On CutA, a periplasmic divalent cation tolerance protein from Sphingomonadaceae, the antibody Fv studied here covered a surface of helices, strands and loops where acidic side chains lay among aromatic and aliphatic ones.

Target sequence: MSEKIALVYTLFGSTEEARRVAMILIEEKLIVCANHLAPVVSQYLWEGELVEDQEHPSLFKTSDSNVAATMARLKELHGYDTPAILSWLADRAEPAFDNWVKAQLQRT

Starting binder: VH: EVQLVESGGGLVQPGGSLRLSCAASGFTLSKYEMNWVRQAPGKGLEWVSWITKVIDLTYYADSVKGRFTISRDNAKNSLSLQMNSLRDEDTAVYYCARFRHGPRGKFMDVWGQGTTVTVSS VL: DIQMTQSPSSVSASVGDRVTITCRASQGLYNNLAWYQQKPGKAPKFLIYAASTLASGVPSRFSGSGSGTDFTLTISSLQPEDFATYYCLQPGDNSFTFGGGTKVEIK

Backbone model:
């Protein structure tokens, strides 16, 4: 079985929202841990106008098999109308960490 | 048509309690963040409380923390504000407002017409 | 909390005048600021978000500008229905702050 670790990335409107959502995902065994990163400036065009705002990025770690469920649950929990949620696979993981992740997500 | 209608205002003595309600129509309240904003007679707008959508995180202005509780009943499509230990400075018109929150802007786009709370000693 | 200083507190103007209202934030807001109009006895009406983007149905005589700490609402040619009090709003991570308001009165 080639169960790779997946990283799931999204941004929240506040640190407190990010922490609450991460705890729900951990309790539901959809992710093993979360990194709540420093605030960023987000820039984009909306209806021809430049929009800038501060956002609070989070990086979640889970297994490849949990990605779809994690992203679906994130969409449900997220405060934004249309949140950015994306994922990618880690090519490799340090073996002790890899084993720890799999043990934390162990199926019932 | 999107509407918010507040109710539950009235006259109350200092130290008393009052519960405000805000009925939403034309949209599903649980899909939006909601706020209470108040305006004392002859004064400007003052934010009071904010509730996030699904996870129901709540935030309060320092002036009302520990005394006011925001909540919602998604089955009734309504928002509530429980106000305890009321003070003279809580006298105001109370508005509920729908908040749009995302990378495409942050604003209160729909407001109710308000309900008046008078705290009289 | 971010403090918002709105000026002037009132302005007397005639129909057709250009009116300028400013808000200054105690900290940088990028362009994350909204403007509201309120007539006596009425709820606030949403005018502008993201400093410069007009809400649906707002007449083009209204415009907003600014970023960082200094923001301006301009009414290019004042109409009778524009006599009202105007508020800026700063949405924060966990709170909101309104400016003190600017009352636009008939001269």
């Amino acid at each position: 079985m080639s169960e790779k670790i997946a990283l799931v990335y999204t941004l929240f409107g506040s640190t407190e929202e990010a922490r609450r959502v991460a705890m729900i995902l951990i309790e539901e065994k959809l992710i093993v841990c979360a990194n709540h990163l420093a605030p960023v400036v987000s820039q984009y065009l909306w209806e021809g106008e430049l929009v800038e705002d501060q956002e609070h990025p989070s990086l979640f770690k889970t297994s490849d098999s949990n990605v779809a469920a994690t992203m679906a649950r994130l969409k449900e929990l997220h405060g934004y109308d249309t949140p950015a949620i994306l994922s990618w696979l880690a090519d490799r993981a340090e073996p002790a960490f890899d084993n720890w992740v799999k043990a934390q997500l162990q199926r019932t | 048509e999107v509407q918010l209608v507040e109710s539950g205002g009235g006259l109350v003595q200092p130290g008393g309690s009052l519960r405000l309600s805000c009925a939403a129509s034309g949209f599903t309240l649980s899909k939006y963040e909601m706020n209470w904003v108040r305006q004392a007679p002859g004064k400007g707008l003052e934010w009071v409380s904010w509730i996030t959508k699904v996870i129901d995180l709540t935030y309060y202005a320092d002036s009302v923390k520990g005394r006011f509780t925001i909540s919602r009943d998604n089955a009734k499509n309504s928002l509530s504000l429980q106000m305890n230990s009321l003070r003279d400075e809580d006298t105001a018109v109370y508005y509920c407002a729908r908040f749009r929150h995302g990378p495409r802007g942050k604003f209160m786009d729909v407001w109710g017409q308000g309900t008046t709370v008078t705290v009289s000693s | 909390d971010i403090q918002m200083t709105q000026s002037p507190s009132s302005v007397s103007a005639s129909v057709g005048d250009r009116v300028t209202i400013t808000c200054r934030a105690s900290q940088g807001l990028y362009n994350n600021l909204a403007w509201y109009q309120q007539k006596p006895g009425k709820a606030p009406k949403f005018l502008i978000y993201a400093a410069s983007t007009l809400a649906s149905g707002v007449p083009s005589r209204f415009s907003g500008s600014g970023s960082g700490t200094d923001f301006t609402l301009t009414i290019s040619s004042l109409q009778p229905e524009d006599f009202a009090t105007y508020y800026c709003l700063q949405p924060g991570d966990n709170s909101f702050t309104f400016g003190g308001g600017t009352k636009v009165e008939i001269k």

All structures were modelled, and effects on binding were predicted from them rather than measured. The prefixes H: and L: mark the binder's heavy and light chains, and unprefixed residues belong to CutA. Numbering is sequential along each chain.

## Variant 1

H:His101Tyr/H:Pro103Asn/H:Arg104Gln/L:Asn32Tyr mainly altered CDR-H3. There the histidine and proline lay against Tyr80, the proline and arginine backbones hydrogen-bonded to Tyr44, and the arginine reached Trp46 and Thr82. L:Asn32 grazed Asp53.

Introduced into the starting binder, these replacements compromised predicted affinity. No reliable binding geometry emerged to explain why.

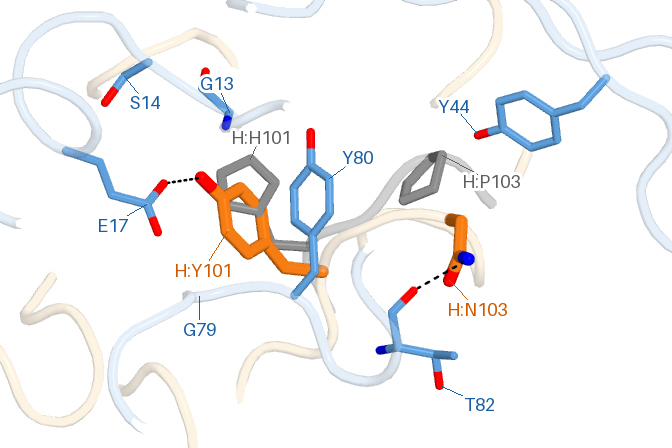
H:His101Tyr/H:Pro103Asn near Tyr44 and Tyr80, with old side chains gray, new ones orange and target residues blue. Only one of the repeated predictions is pictured each time, with dashes for its possible hydrogen bonds; a bond that most other predictions lack is treated as absent in the text.

## Variant 2

H:Thr52His/L:Ser52Ala replaced a CDR-H2 threonine lacking persistent contacts and a CDR-L2 serine that brushed Glu49.

Built from the starting design, this variant was the stronger predicted binder and became the running best. H:His52 hydrogen-bonded to Glu17 and rested against Gly79, while L:Ala52 stayed peripheral. The H:Asp56 backbone gained a hydrogen bond to Arg20, and H:Tyr59 lost its packing against Glu16. The longer reach of the polar histidine ring probably helped, although neither replacement was tested alone.

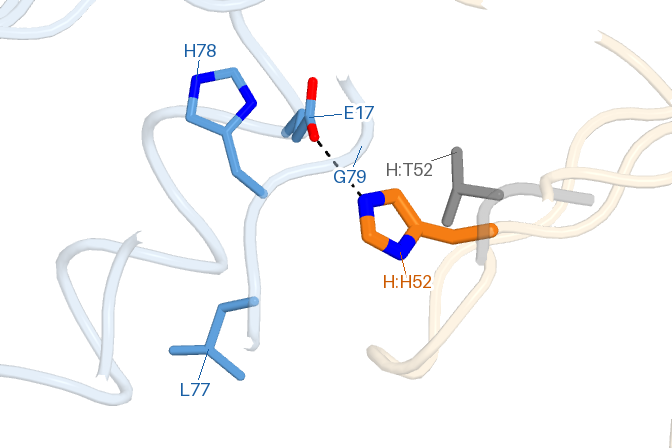
H:Thr52His beside Glu17 and Gly79.

## Variant 3

H:Leu57Asn/H:Arg100Asn removed a leucine lying against helical Glu16 and Glu17, and an arginine salt-bridged to Asp81.

Predicted binding was far weaker than in the running best. The complex could not be modelled with confidence, but asparagine plausibly supplied neither the nonpolar surface nor the charge those contacts used.

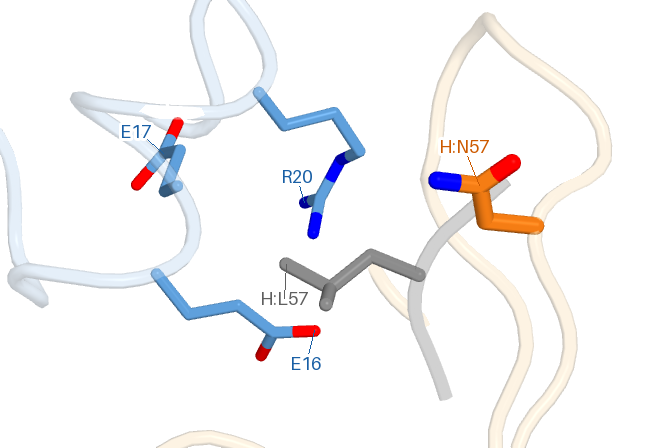
H:Leu57Asn beside Glu16, Glu17 and Arg20.

## Variant 4

H:Lys53Thr/H:Leu57Lys changed the same leucine and a CDR-H2 lysine that hydrogen-bonded to the His78 backbone and touched Gly79.

Introducing the pair severely compromised computed affinity, and the binder's placement was uncertain. Threonine may have fallen short of His78, and a lysine near Arg20 may have been repelled.

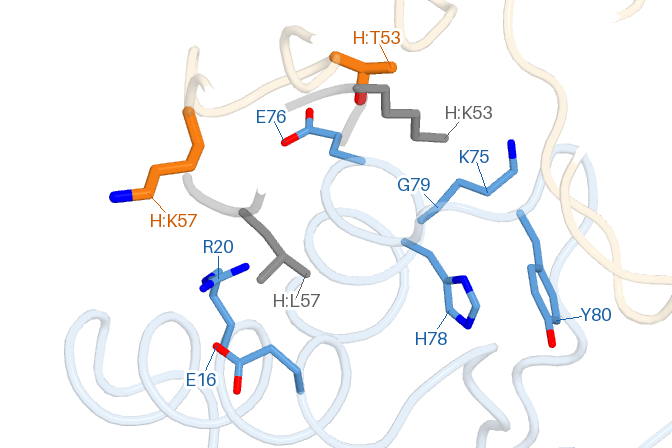
H:Lys53Thr/H:Leu57Lys near Glu16, Arg20 and His78.

## Variant 5

H:Arg104Ser/L:Asp93Ser shortened an arginine resting on Trp46 and a CDR-L3 aspartate hydrogen-bonded to His56.

The variant was predicted to be neither stronger nor weaker than the running best and was not kept. H:Ser104 still met Trp46, now joined by H:Pro103. L:Ser93 lost the His56 bond, and L:Asn32 its packing against Asp53. Either these losses mattered little or the added packing offset them.

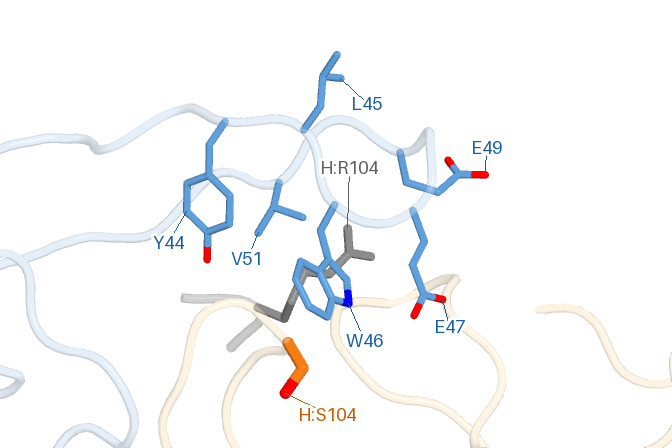
H:Arg104Ser near Tyr44 and Trp46.

## Variant 6

H:Lys53Leu/H:Leu57Tyr again replaced the lysine at His78 and the leucine at Glu16 and Glu17.

The computed bond with CutA was far weaker than in the running best, with no dependable pose. Leucine's side chain cannot donate a hydrogen bond, and tyrosine may have crowded the helix.

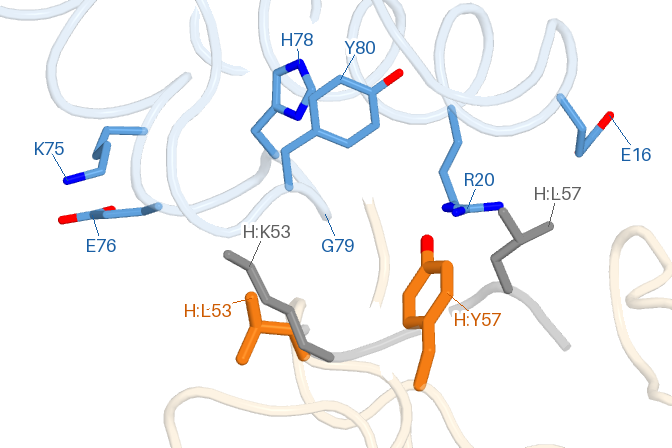
H:Lys53Leu/H:Leu57Tyr near Glu16, Arg20 and His78.

## Variant 7

H:His101Phe/L:Asp93Leu made two polar positions hydrophobic. The histidine had touched Tyr80 and shared a backbone hydrogen bond with Asp81; the aspartate had bonded to His56.

Together they conserved predicted affinity, leaving the running best unchanged. H:Phe101 retained the histidine's contacts and added Gly13 and Gly79, while L:Leu93 only skimmed His56. Extra heavy-chain packing may have balanced the lost hydrogen bond.

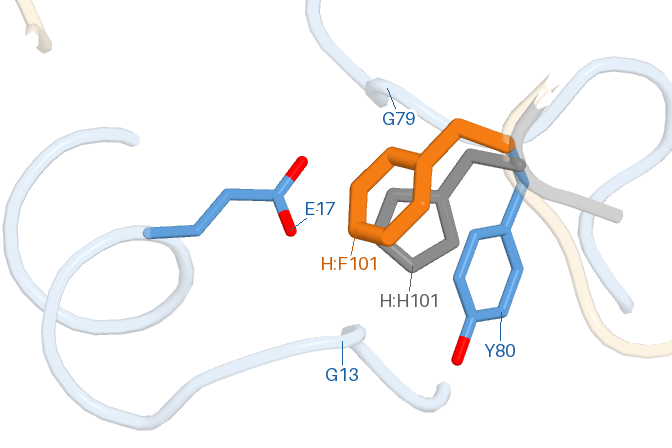
H:His101Phe beside Gly13, Gly79 and Tyr80.

## Variant 8

H:Lys53Tyr/H:Arg100Tyr exchanged the basic partners of the His78 backbone and Asp81 for aromatic rings.

Compared with the running best, this was the weaker predicted binder. H:Tyr53 hydrogen-bonded to the Glu76 and His78 backbones, and H:Tyr100 to Asp81, but the salt bridge was gone. Neutral donors apparently substituted poorly for positive charges beside this acidic loop.

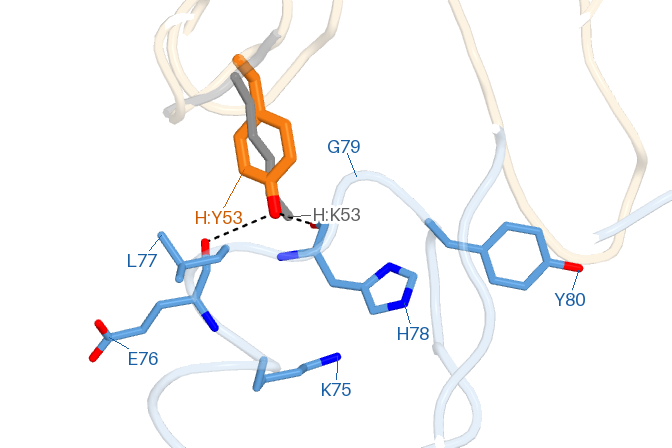
H:Lys53Tyr beside Glu76, His78 and Gly79.

## Variant 9

H:Lys53His/H:Leu57Asp/H:His101Trp/H:Pro103Phe changed residues that contacted, respectively, His78, the Glu16 helix, Tyr80 and Tyr44.

Modelled binding was much weaker than in the running best. Without a trustworthy pose the cause remained unclear, although aspartate beside two glutamates would invite repulsion.

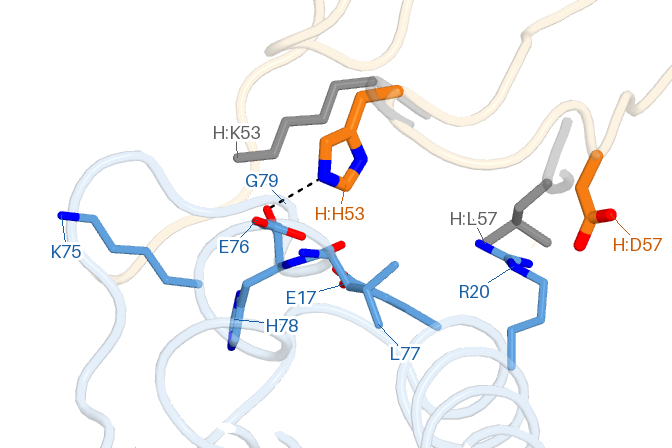
H:Lys53His/H:Leu57Asp near Glu17, Arg20 and His78.

## Variant 10

H:Gly105Pro/L:Asp93Glu replaced a CDR-H3 glycine that grazed Tyr44 and lengthened the aspartate bonded to His56.

Introduced into the binder, the pair improved predicted affinity and was carried forward. L:Glu93 hydrogen-bonded to both Gln54 and His56 and touched Ser14. H:Arg104 left Trp46 for a salt bridge with Asp53 and a bond to the Gln54 backbone. H:Pro105 made no lasting contact. Glutamate's reach, a loop stiffened by proline, or both could explain the gain.

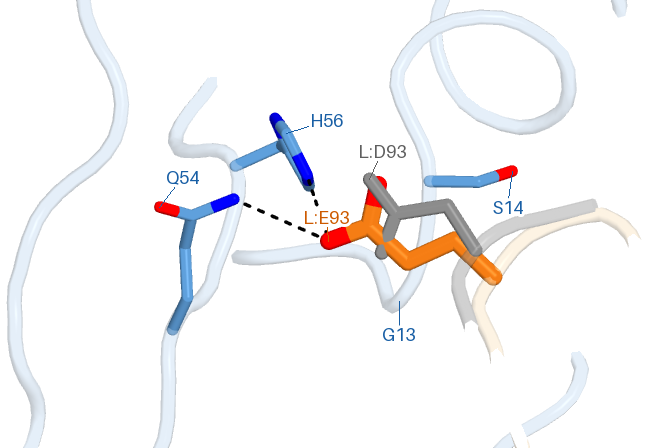
L:Asp93Glu beside Ser14, Gln54 and His56.

## Variant 11

H:Lys53Arg/H:Leu57Ile/H:Pro103Gly/L:Tyr30Leu altered the partners of His78 and the Glu16 helix, a proline now only brushing CutA, and a CDR-L1 tyrosine spanning Val41 and Glu52 through Gln54.

Built from the new running best, it was predicted to be by far the weaker binder. H:Arg53 added backbone hydrogen bonds, H:Ile57 kept leucine's partners, and L:Leu30 lost Gln54. These contacts hardly explained so large a decline, though glycine may have loosened CDR-H3.

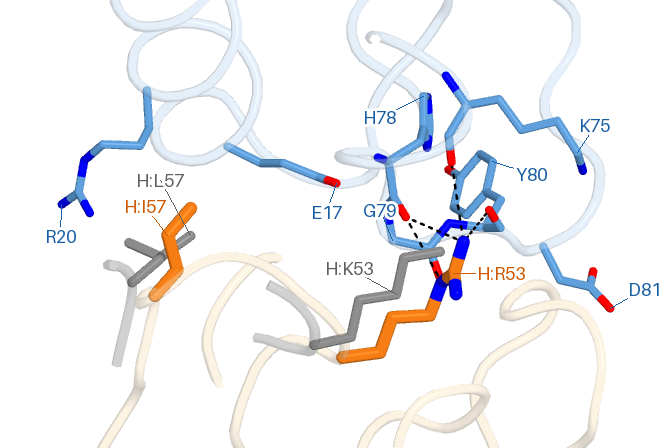
H:Lys53Arg/H:Leu57Ile near Glu17, Arg20, Lys75 and His78.

## Variant 12

In H:His52Arg/H:His101Ser/H:Arg104Tyr/L:Glu93Asn, the first histidine had bonded to Glu17 and the second had grazed Asp81. The arginine had engaged Asp53, Gln54 and Tyr80, and the glutamate Gln54 and His56.

The predicted bond with CutA was far weaker than in the running best. No convincing complex emerged, perhaps because several polar contacts were disturbed at once.

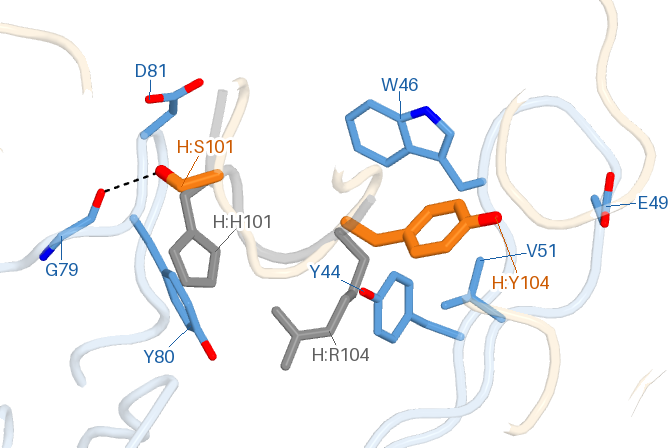
H:Arg104Tyr/H:His101Ser near Trp46, Tyr80 and Asp81.

## Variant 13

H:Tyr59Arg/L:Tyr30Thr removed one tyrosine hydrogen-bonded to Ser14 and Glu16 and another covering Val41 and Glu52 through Gln54.

These replacements lowered computed affinity. H:Arg59 formed a salt bridge with Glu16, but L:Thr30 missed Gln54, and H:Arg104 lost Asp53 and Gln54. The losses along the strand probably outweighed the new charge pair.

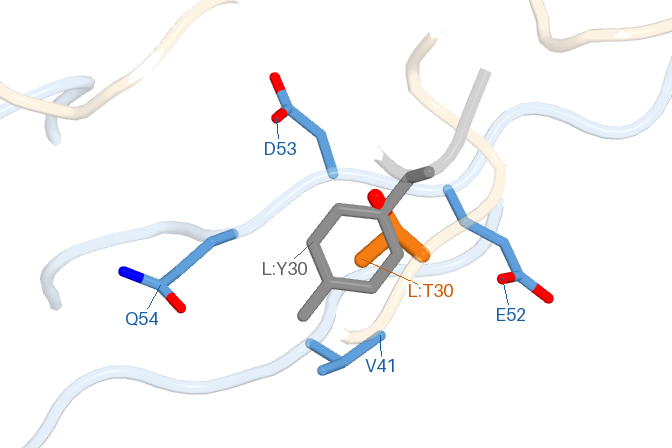
L:Tyr30Thr beside Val41, Glu52, Asp53 and Gln54.

## Variant 14

H:Leu57Glu/H:Pro103Gln replaced the leucine against Glu16, Glu17 and Arg20 and the proline lightly touching Tyr44, Tyr80 and Thr82.

The variant was a much weaker predicted binder than the running best. H:Gln103 gained aromatic packing, but H:Glu57 retained only Arg20, and H:Lys106 lost its salt bridge to Asp53. Repulsion by the helical glutamates and a shifted CDR-H3 were plausible causes.

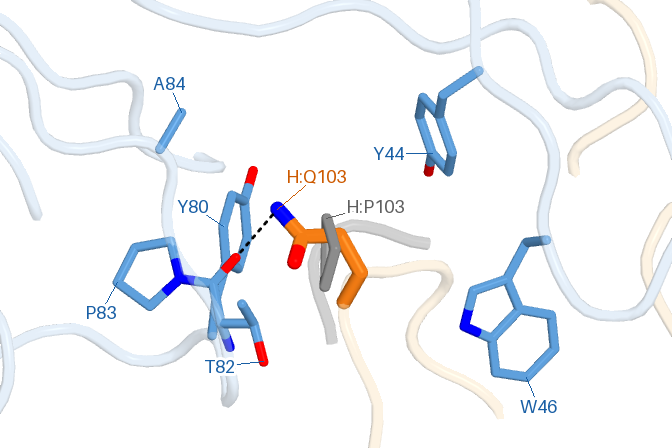
H:Pro103Gln among Tyr44, Trp46, Tyr80 and Thr82.

## Variant 15

H:Tyr59Lys/H:His101Lys put lysines in place of the tyrosine bonded to Ser14 and Glu16 and the histidine grazing Asp81.

Expected binding was weaker than in the running best. H:Lys101 salt-bridged to Asp81, but H:Lys59 found no stable partner and H:Arg104 lost its Gln54 bond. Added positive charge seemingly failed to repay the lost hydrogen bonds.

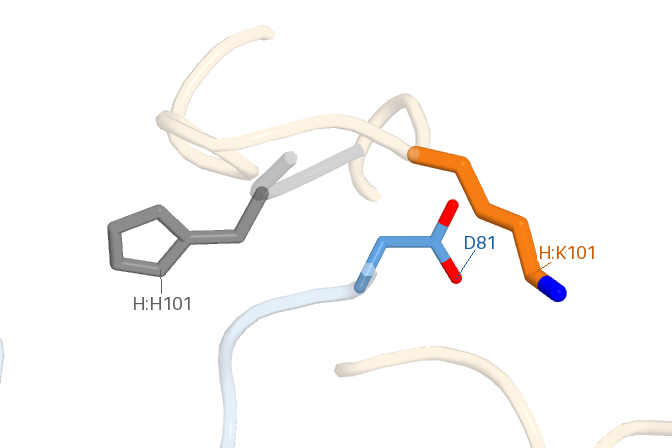
H:His101Lys beside Asp81, with the old binder superimposed on the new pose.

## Variant 16

H:His101Val/H:Gly102Pro/L:Asn31Thr/L:Thr53Ile changed residues in marginal contact with CutA: the heavy-chain pair around Tyr80 and Asp81, the asparagine along Leu50 through Glu52, and the threonine at Glu49.

Introduced together, they improved predicted affinity and were kept. H:Val101 and H:Pro102 settled against Tyr80, and L:Ile53 against Trp46 and Glu49. Backbone hydrogen bonds joined H:Pro102 to Asp81 and L:Thr31 to Glu52. H:Arg104 left Asp53 and Gln54 for Trp46, while H:Pro105 reached Val51. Closer nonpolar packing and a more rigid loop likely contributed, though no replacement was isolated.

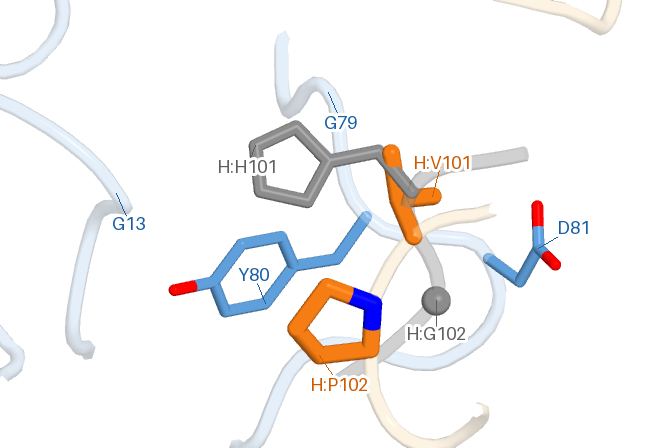
H:His101Val/H:Gly102Pro beside Gly79, Tyr80 and Asp81.

## The resulting interface

Variant 16 was the best overall, carrying H:Thr52His/H:His101Val/H:Gly102Pro/H:Gly105Pro and L:Asn31Thr/L:Ser52Ala/L:Thr53Ile/L:Asp93Glu. Its interface was confidently modelled, and its predicted binding was far better than the starting design's.

Final binder: VH: EVQLVESGGGLVQPGGSLRLSCAASGFTLSKYEMNWVRQAPGKGLEWVSWIHKVIDLTYYADSVKGRFTISRDNAKNSLSLQMNSLRDEDTAVYYCARFRVPPRPKFMDVWGQGTTVTVSS VL: DIQMTQSPSSVSASVGDRVTITCRASQGLYTNLAWYQQKPGKAPKFLIYAAAILASGVPSRFSGSGSGTDFTLTISSLQPEDFATYYCLQPGENSFTFGGGTKVEIK

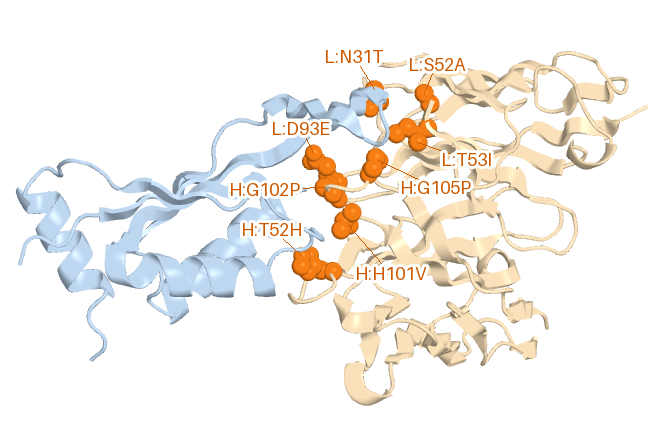
The final complex, with CutA pale blue, the binder pale orange and side chains differing from the start as orange spheres.

Because replacements always came in groups, preferences at single positions remained inferences. In CDR-H2, the predictions favored a polar ring at H:His52 for Glu17, a flexible donor at H:Lys53 for the backbone around His78, and aliphatic H:Val54, H:Ile55 and H:Leu57 against the helices. In CDR-H3, they favored valine and prolines against Trp46 and Tyr80, flanked by basic H:Arg100 and H:Lys106 for Asp81 and Asp53. In the light chain, they favored aromatic L:Tyr30 across the strands, L:Thr31 bonded to the Glu52 backbone, L:Tyr49 and L:Ile53 against Trp46, and the longer acid L:Glu93 for Gln54 and His56.

The predictions disfavored every variant that replaced H:Lys53, H:Leu57, H:Arg100, H:Pro103 or L:Tyr30, with consistently large losses when H:Leu57 changed. They also argued against exchanging H:Tyr59 for a basic residue: even on this acidic surface, a new salt bridge was no assurance of better predicted binding.